# Mutating a minibinder against a Streptomycetaceae helix-turn-helix protein

The starting design was an 86-residue minibinder modelled against a helix-turn-helix domain-containing protein from Streptomycetaceae. All structures and binding effects described here were computed, not measured.

Target sequence: MPRTQQSPAQFVASGDWPDVELAEDAPPEAVVGLAFVLRLRGELAERSWSARELGRQAGVAHTTINRLLAGEVLPDVATIVRLEVALRIDLYPAGLWAELADKGE

Starting design: DEFERRFFSRPRGRNTLIVLRYQLLRYIDRRYRRFRGNGRYRFAERLRRLYRRLERVRRSPDFDPREYQRYLYRIYRRVERVLRAA

Structure prediction before any mutation:
Amino acid sequence: MPRTQQSPAQFVASGDWPDVELAEDAPPEAVVGLAFVLRLRGELAERSWSARELGRQAGVAHTTINRLLAGEVLPDVATIVRLEVALRIDLYPAGLWAELADKGE
Amino acid sequence: DEFERRFFSRPRGRNTLIVLRYQLLRYIDRRYRRFRGNGRYRFAERLRRLYRRLERVRRSPDFDPREYQRYLYRIYRRVERVLRAA
């Protein structure tokens, strides 16, 4: 099956998601997706929250959260907003685009 | 600990280092907010300076990943020294 742009985990070169090295040809959204997952996972660990607890707090199905954490999908804007509101933190890696744009040069 | 094991236990490629810098910025920011919220302003200020130092560093298209990773590790170790002193 061809790799999809919406599944960051498909661009792993080595390691076990999310403790991975991304492929050199990983698209920018996969890099963003990895940063998002690591941030979200770290926050859940700090709070000792399950995906179910986060889902309850944010109004997001825990199956959606599990897929996000597994790198199977990218979050849409509404999901990012709900998670950020529930956690009171930034999850989207603002400013990461600058590093990714430089790769293209 | 977990951050060090995840990011600094082996050589990392360019895409992972981009993510690592972002994660280190967030790591510092969380601890900064904790110290500031607890009135530990001297420790908070030390972390703010490390955050700004890391924030100002951008990578050129031709950066040496080994050299850059060592730089990120140096920042991480200074953050840990602040945390241990607190």

The binder sat mainly on its second helix. Its I18, V19 and Y22 covered a largely nonpolar patch including target L34, A35, P93, L96 and L100, while F7 from the first helix touched target L38. At one end, binder R12, G13 and T16 gathered around target E21. At the other, binder arginines paired with target E43 and E46, and R26 and R30 lay near target R39.

## Variant 1: V19S and R59A

Against the target, this variant was predicted to perform far worse than the starting design. Binder V19 had rested on target L34 and A35, while loop residue R59 only grazed target E99 and D102. A polar serine on that nonpolar patch was the likelier cause, but the mutations came together and the model could not place the binder reliably.

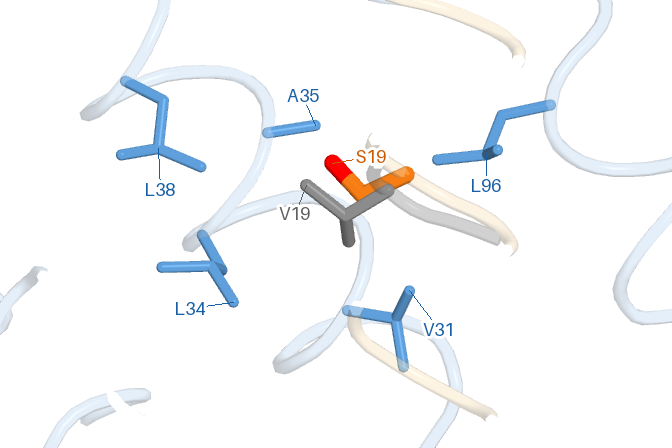
V19S near target L34, A35 and L38, with the old side chain gray, the new one orange and target residues blue. In every panel, a dashed line is a polar contact in that particular model; the text follows the consensus of the predictions, so the two can differ.

## Variant 2: N15K

The predicted effect of N15K was neutral for binding, and it was not kept. Early in the second helix, binder N15 had hydrogen-bonded to target K103 and the backbone of target A23. Lysine reached the backbone of target E24 and A26 instead and still leaned on target L22 and V31, apparently an even trade.

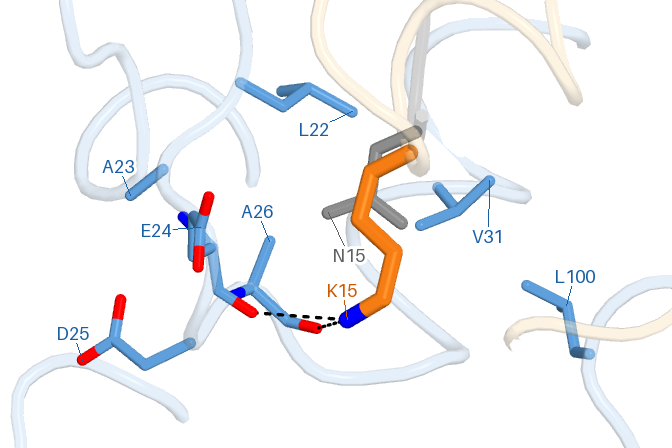
N15K beside target L22, A23, E24, A26 and V31.

## Variant 3: F7H

Looked at F7H next. Predicted call: essentially no change in binding, so F7 stayed. Histidine gave up the phenylalanine's contact with target L38 and found no lasting partner, while binder R30 gained a salt bridge to target E46. The first-helix contact may have mattered little, or its loss was offset.

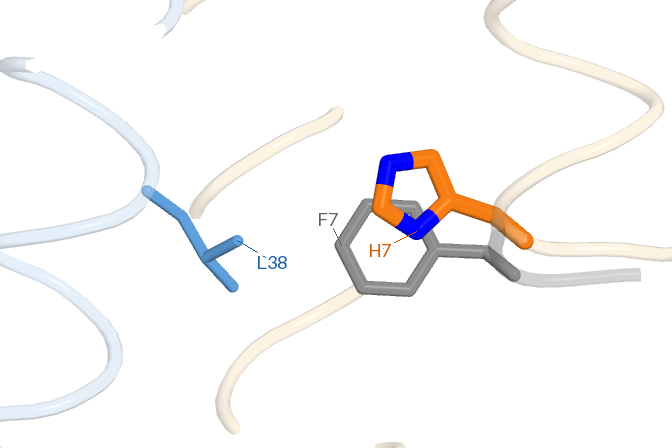
F7H beside target L38.

## Variant 4: N15E and I18L

This pair performed far worse than the starting design in the prediction. Binder N15 had bonded to the target backbone, and I18 had nestled among target L96, E99, L100 and K103. Glutamate cannot donate hydrogen bonds to backbone carbonyls, and leucine branches differently from isoleucine. Either could have hurt, but no dependable bound structure emerged to show how.

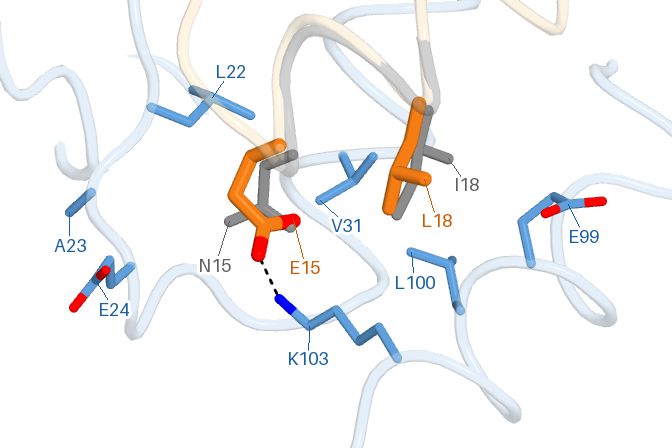
N15E and I18L among target A23, E24, V31, E99 and L100.

## Variant 5: V19M and R59D

The computed effect of V19M with R59D was unfavorable for binding. Methionine kept target L34 and A35 and extended to L38, but binder Q23 lost that same leucine and N15 lost target L22. The longer side chain may have crowded its neighbors. Binder D59 also put an acid near target E99, so the blame could not be assigned.

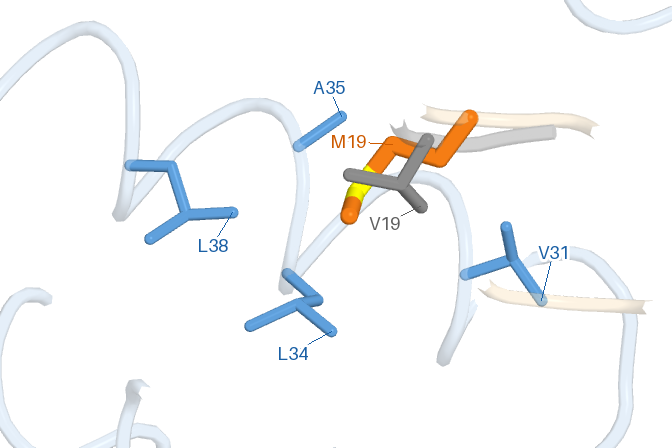
V19M against target V31, L34, A35 and L38.

## Variant 6: Y22F and R26S

Looked at Y22F with R26S. Predicted call: enhanced binding, making this the best design so far, and both mutations were carried forward. In the middle of the second helix, binder Y22 had touched target A35 and P93 and bonded to the backbone of target Y92. Phenylalanine, lacking the hydroxyl, settled against target R39, P93 and L96.

Binder R26 had pressed a positive charge against target R39, whereas serine hydrogen-bonded to it. Binder R33 also replaced R30 as the partner of target E43. Relief of repulsion and a better-seated ring were both plausible, though neither mutation was tested alone.

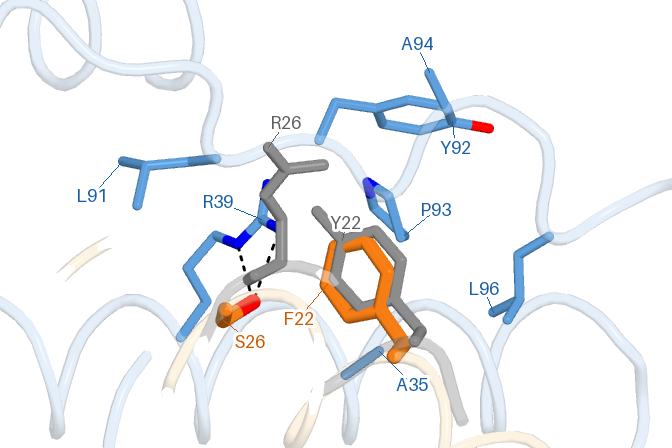
Y22F and R26S near target A35, R39, Y92, P93 and L96.

## Variant 7: Q23E and R30H

Against the target, this variant was modelled as far worse than the best design so far. Binder Q23 had lain against target L38, and glutamate turned to form a salt bridge with target R39. Histidine lost the hold of binder R30 on target G42 and E46. Binder I18 and V19 also lost target L96 and L34, respectively, suggesting that the new charge pair could not make up for looser packing.

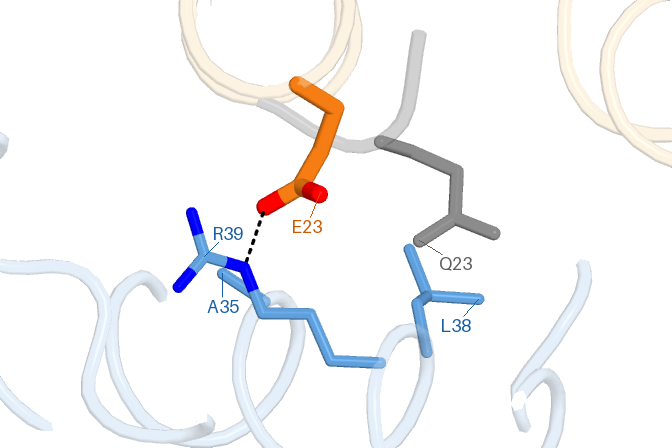
Q23E beside target A35, L38 and R39.

## Variant 8: R14F

For R14F, the predicted effect on binding was neutral, and arginine stayed. At the start of the second helix, binder R14 had only brushed target E21, and phenylalanine did little more with target E24 and E99. The position seemed too peripheral for a ring to bury much surface.

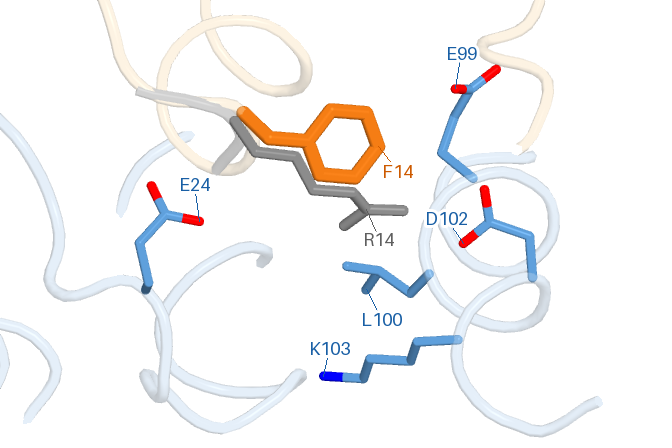
R14F near target E24, E99 and K103.

## Variant 9: I18V and R21E

Next came I18V with R21E. Predicted call: reduced binding. Valine kept the isoleucine's contacts with target L96 and E99 and added target V31 and L100. Binder R21 had formed a salt bridge with target E99, and the mutation left acid facing acid. That reversal was the more obvious explanation, although it was not isolated.

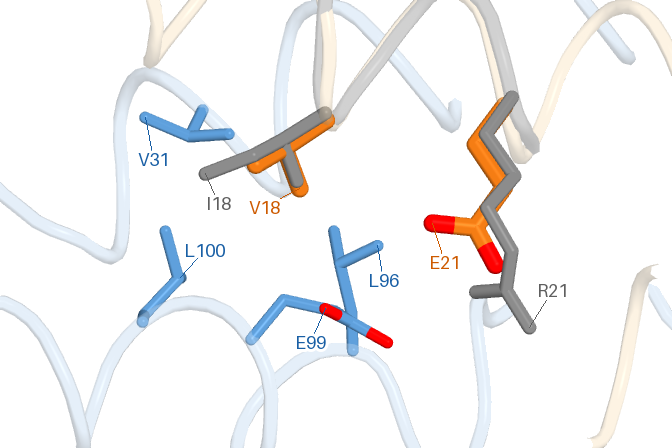
I18V and R21E near target V31, L96, E99 and L100.

## Variant 10: Q23E and R30A

This variant was predicted to perform worse than the best design so far. Binder E23 left target L38 and merely skimmed target A35 and R39. Alanine lost the arginine's contacts with target G42 and E46, and binder R33 parted from target E43. Both Q23E variants also removed R30, so the cost of each mutation remained unresolved.

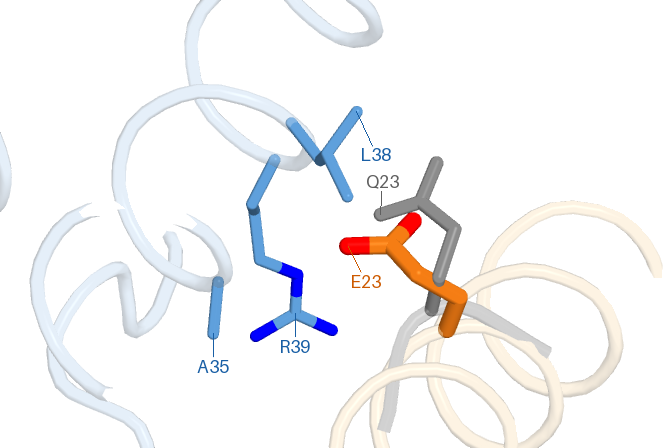
Q23E with target A35, L38 and R39.

## Variant 11: R14M

The modelled effect of R14M was neutral for binding, and it was not adopted. Where arginine had hardly engaged, methionine lay against target K103, and binder Y68 gained a hydrogen bond to target E99. As with phenylalanine, contacts made from this rim position seemed to count for little.

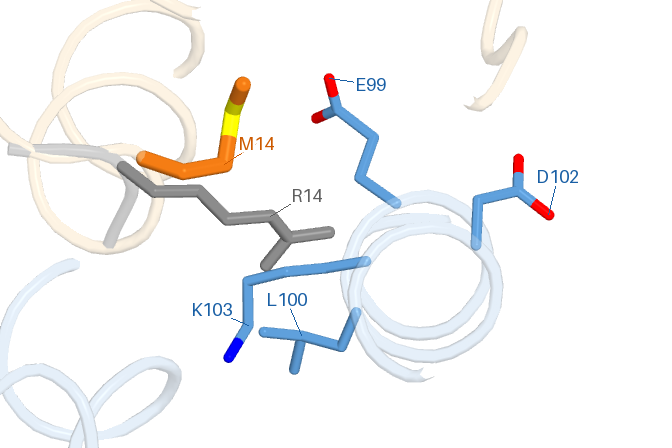
R14M near target E99, L100, D102 and K103.

## Variant 12: F7M and R33Y

Looked at F7M with R33Y. Predicted call: weaker binding. Neither new side chain held a stable contact, so binder position 7 lost target L38 and position 33 lost its salt bridge to target E43, which binder R30 took over. Since F7H had earlier shed the same leucine without penalty, suspicion fell more on R33Y.

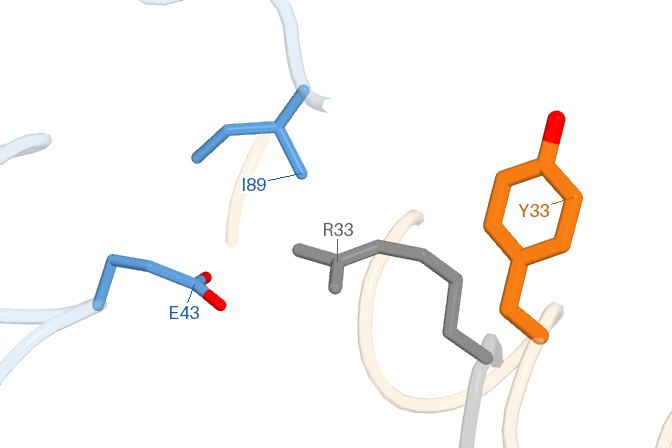
R33Y near target E43 and I89.

## Variant 13: S26K

Against the target, S26K was computed to perform worse than the best design so far. Serine's hydrogen bond to target R39 gave way to a lysine lying along that arginine. Binder R30 lost target G42, and R33 lost its bridge to target E43. This single mutation supported the idea that a long, positive side chain fitted poorly at binder position 26.

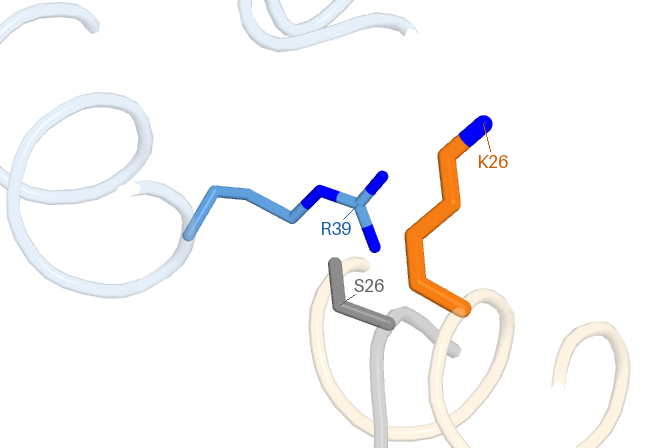
S26K beside target R39.

## Variant 14: N15K

On the design carrying Y22F and R26S, the predicted effect of N15K was favorable for binding, and it joined the best design so far. Asparagine had bonded to the backbone of target A23 and E24. Lysine bonded to that of target E24 and A26, keeping target V31 but leaving L22. Binder T16 gained packing against target E21, and V19 against target V31.

An amine suits exposed loop carbonyls, but the same bonds had brought no predicted benefit in variant 2. The gain therefore seemed to depend on the surrounding design, perhaps through the closer fit of neighboring residues.

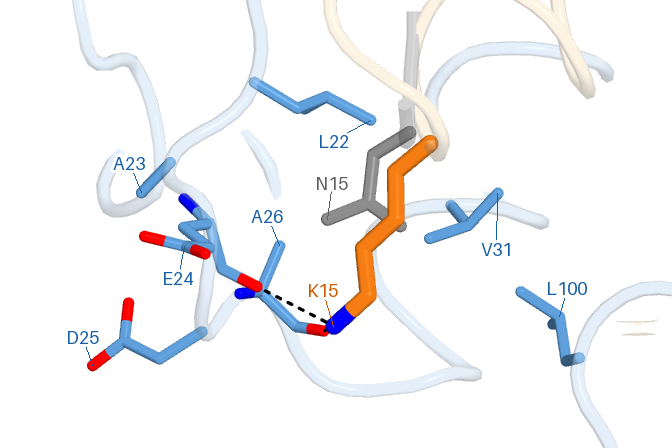
N15K alongside target A23, E24, D25, A26 and V31.

## Variant 15: I18H and F22M

Looked at I18H with F22M. Predicted call: about the same binding, so neither was kept. Histidine retained target E99 but lost L96, while methionine retained target P93 and L96 but lost A94. Binder R21 lost its bridge to target E99, and R31 gained one to target E46. The contacts did not clearly explain why these losses were tolerated.

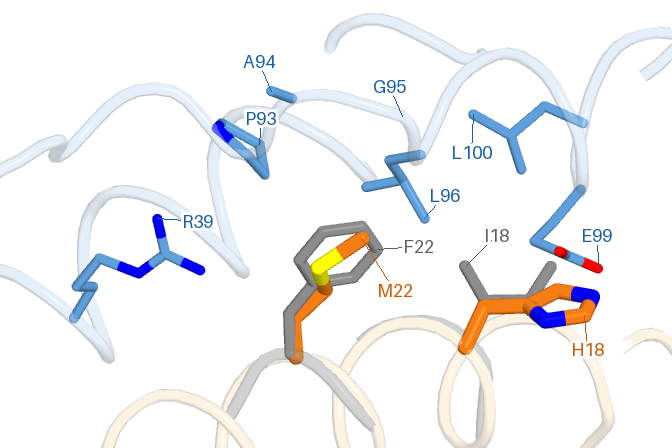
I18H and F22M near target P93, A94, L96 and E99.

## Variant 16: D29E

D29E was predicted to outperform the best design so far and was carried forward. Both acids formed a salt bridge from the second helix to target R39, and binder S26 stopped packing against that arginine. Glutamate's extra methylene may have allowed a less strained bridge, though the contacts alone did not account for the gain.

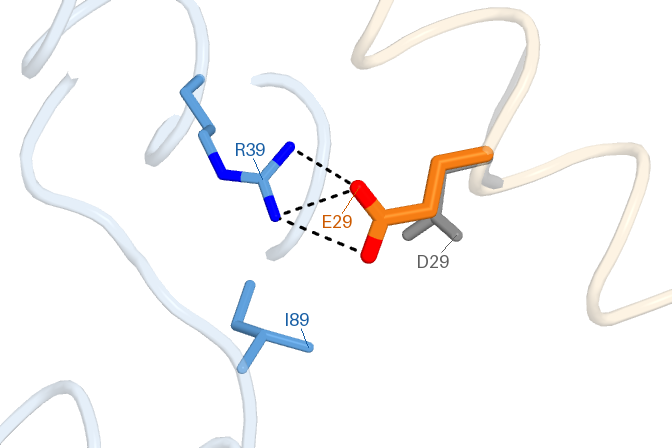
D29E near target R39 and I89.

## Variant 17: Q23D

The computed effect of Q23D was neutral for binding, and glutamine stayed. Aspartate remained against target L38, although binder E29 lost its bridge to target R39. An acid was thus tolerated here, which argued against charge alone explaining the Q23E variants.

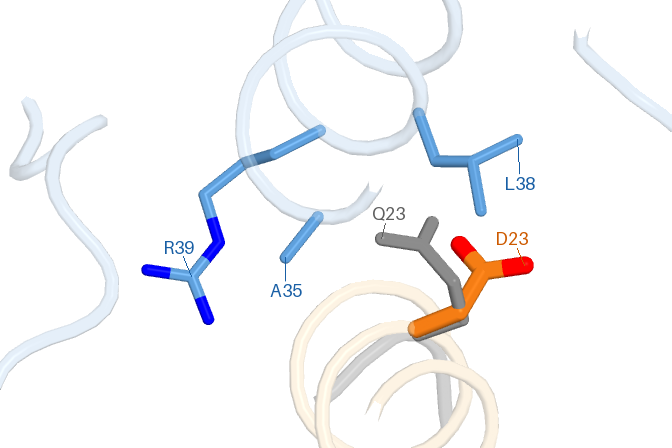
Q23D beside target A35, L38 and R39.

## Variant 18: R12H and D62G

Looked at the loop mutations R12H and D62G. Predicted call: enhanced binding, and both were kept. Histidine replaced the arginine's salt bridge to target E21 with a hydrogen bond. Binder D62 had rested on target K103, whereas glycine just grazed target G104. Binder R6 also no longer sat close to target R41. Less repulsion or a more adaptable loop might have helped, but neither mutation could be credited alone.

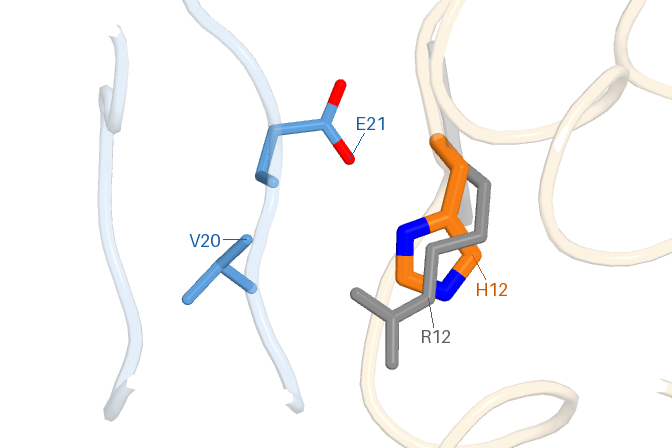
R12H beside target V20 and E21.

## The final design

The best design overall was variant 18, carrying R12H, N15K, Y22F, R26S, D29E and D62G. It was predicted to bind far better than the start, with a confidently modelled interface.

Final sequence: DEFERRFFSRPHGRKTLIVLRFQLLSYIERRYRRFRGNGRYRFAERLRRLYRRLERVRRSPGFDPREYQRYLYRIYRRVERVLRAA

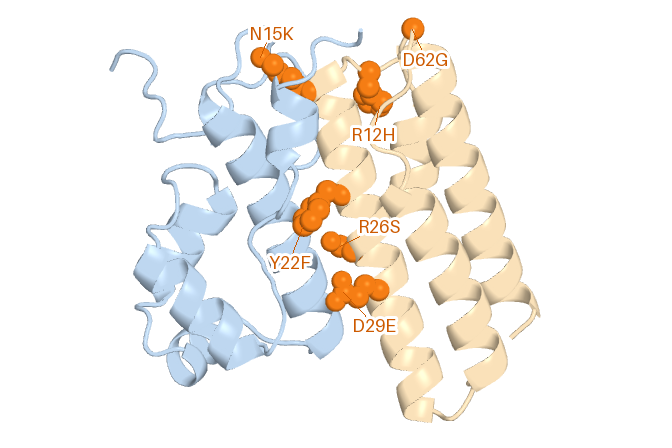
The whole final complex, with the target pale blue, the binder pale orange and side chains that differ from the start as orange spheres.

## What this target wants from a binder

The predictions favored a helix with a nonpolar center: binder V19 on target V31, L34 and A35, flanked by I18 on target L96, F22 on target P93 and Q23 on target L38. A compact hydrophobic residue looked best at position 19, since variants with serine or methionine fell behind, though each also changed R59. Positions 18 and 22 tolerated histidine and methionine together, and positions 7 and 14 seemed permissive.

Along the target loop from E21 to A26, the models favored hydrogen-bond donors, supplied by binder H12, the G13 backbone, K15 and T16. Lysine helped only once Y22F and R26S were present. Around target R39, they favored a small polar residue at binder position 26 and glutamate at 29. Arginines suited binder positions 30, 33 and 34, facing target E43 and E46.

The clearest thing to avoid was a long, positive side chain at binder position 26. On the less certain evidence of paired mutations, the predictions also disfavored glutamate at binder positions 15, 21 and 23, and the removal of R30 or R33.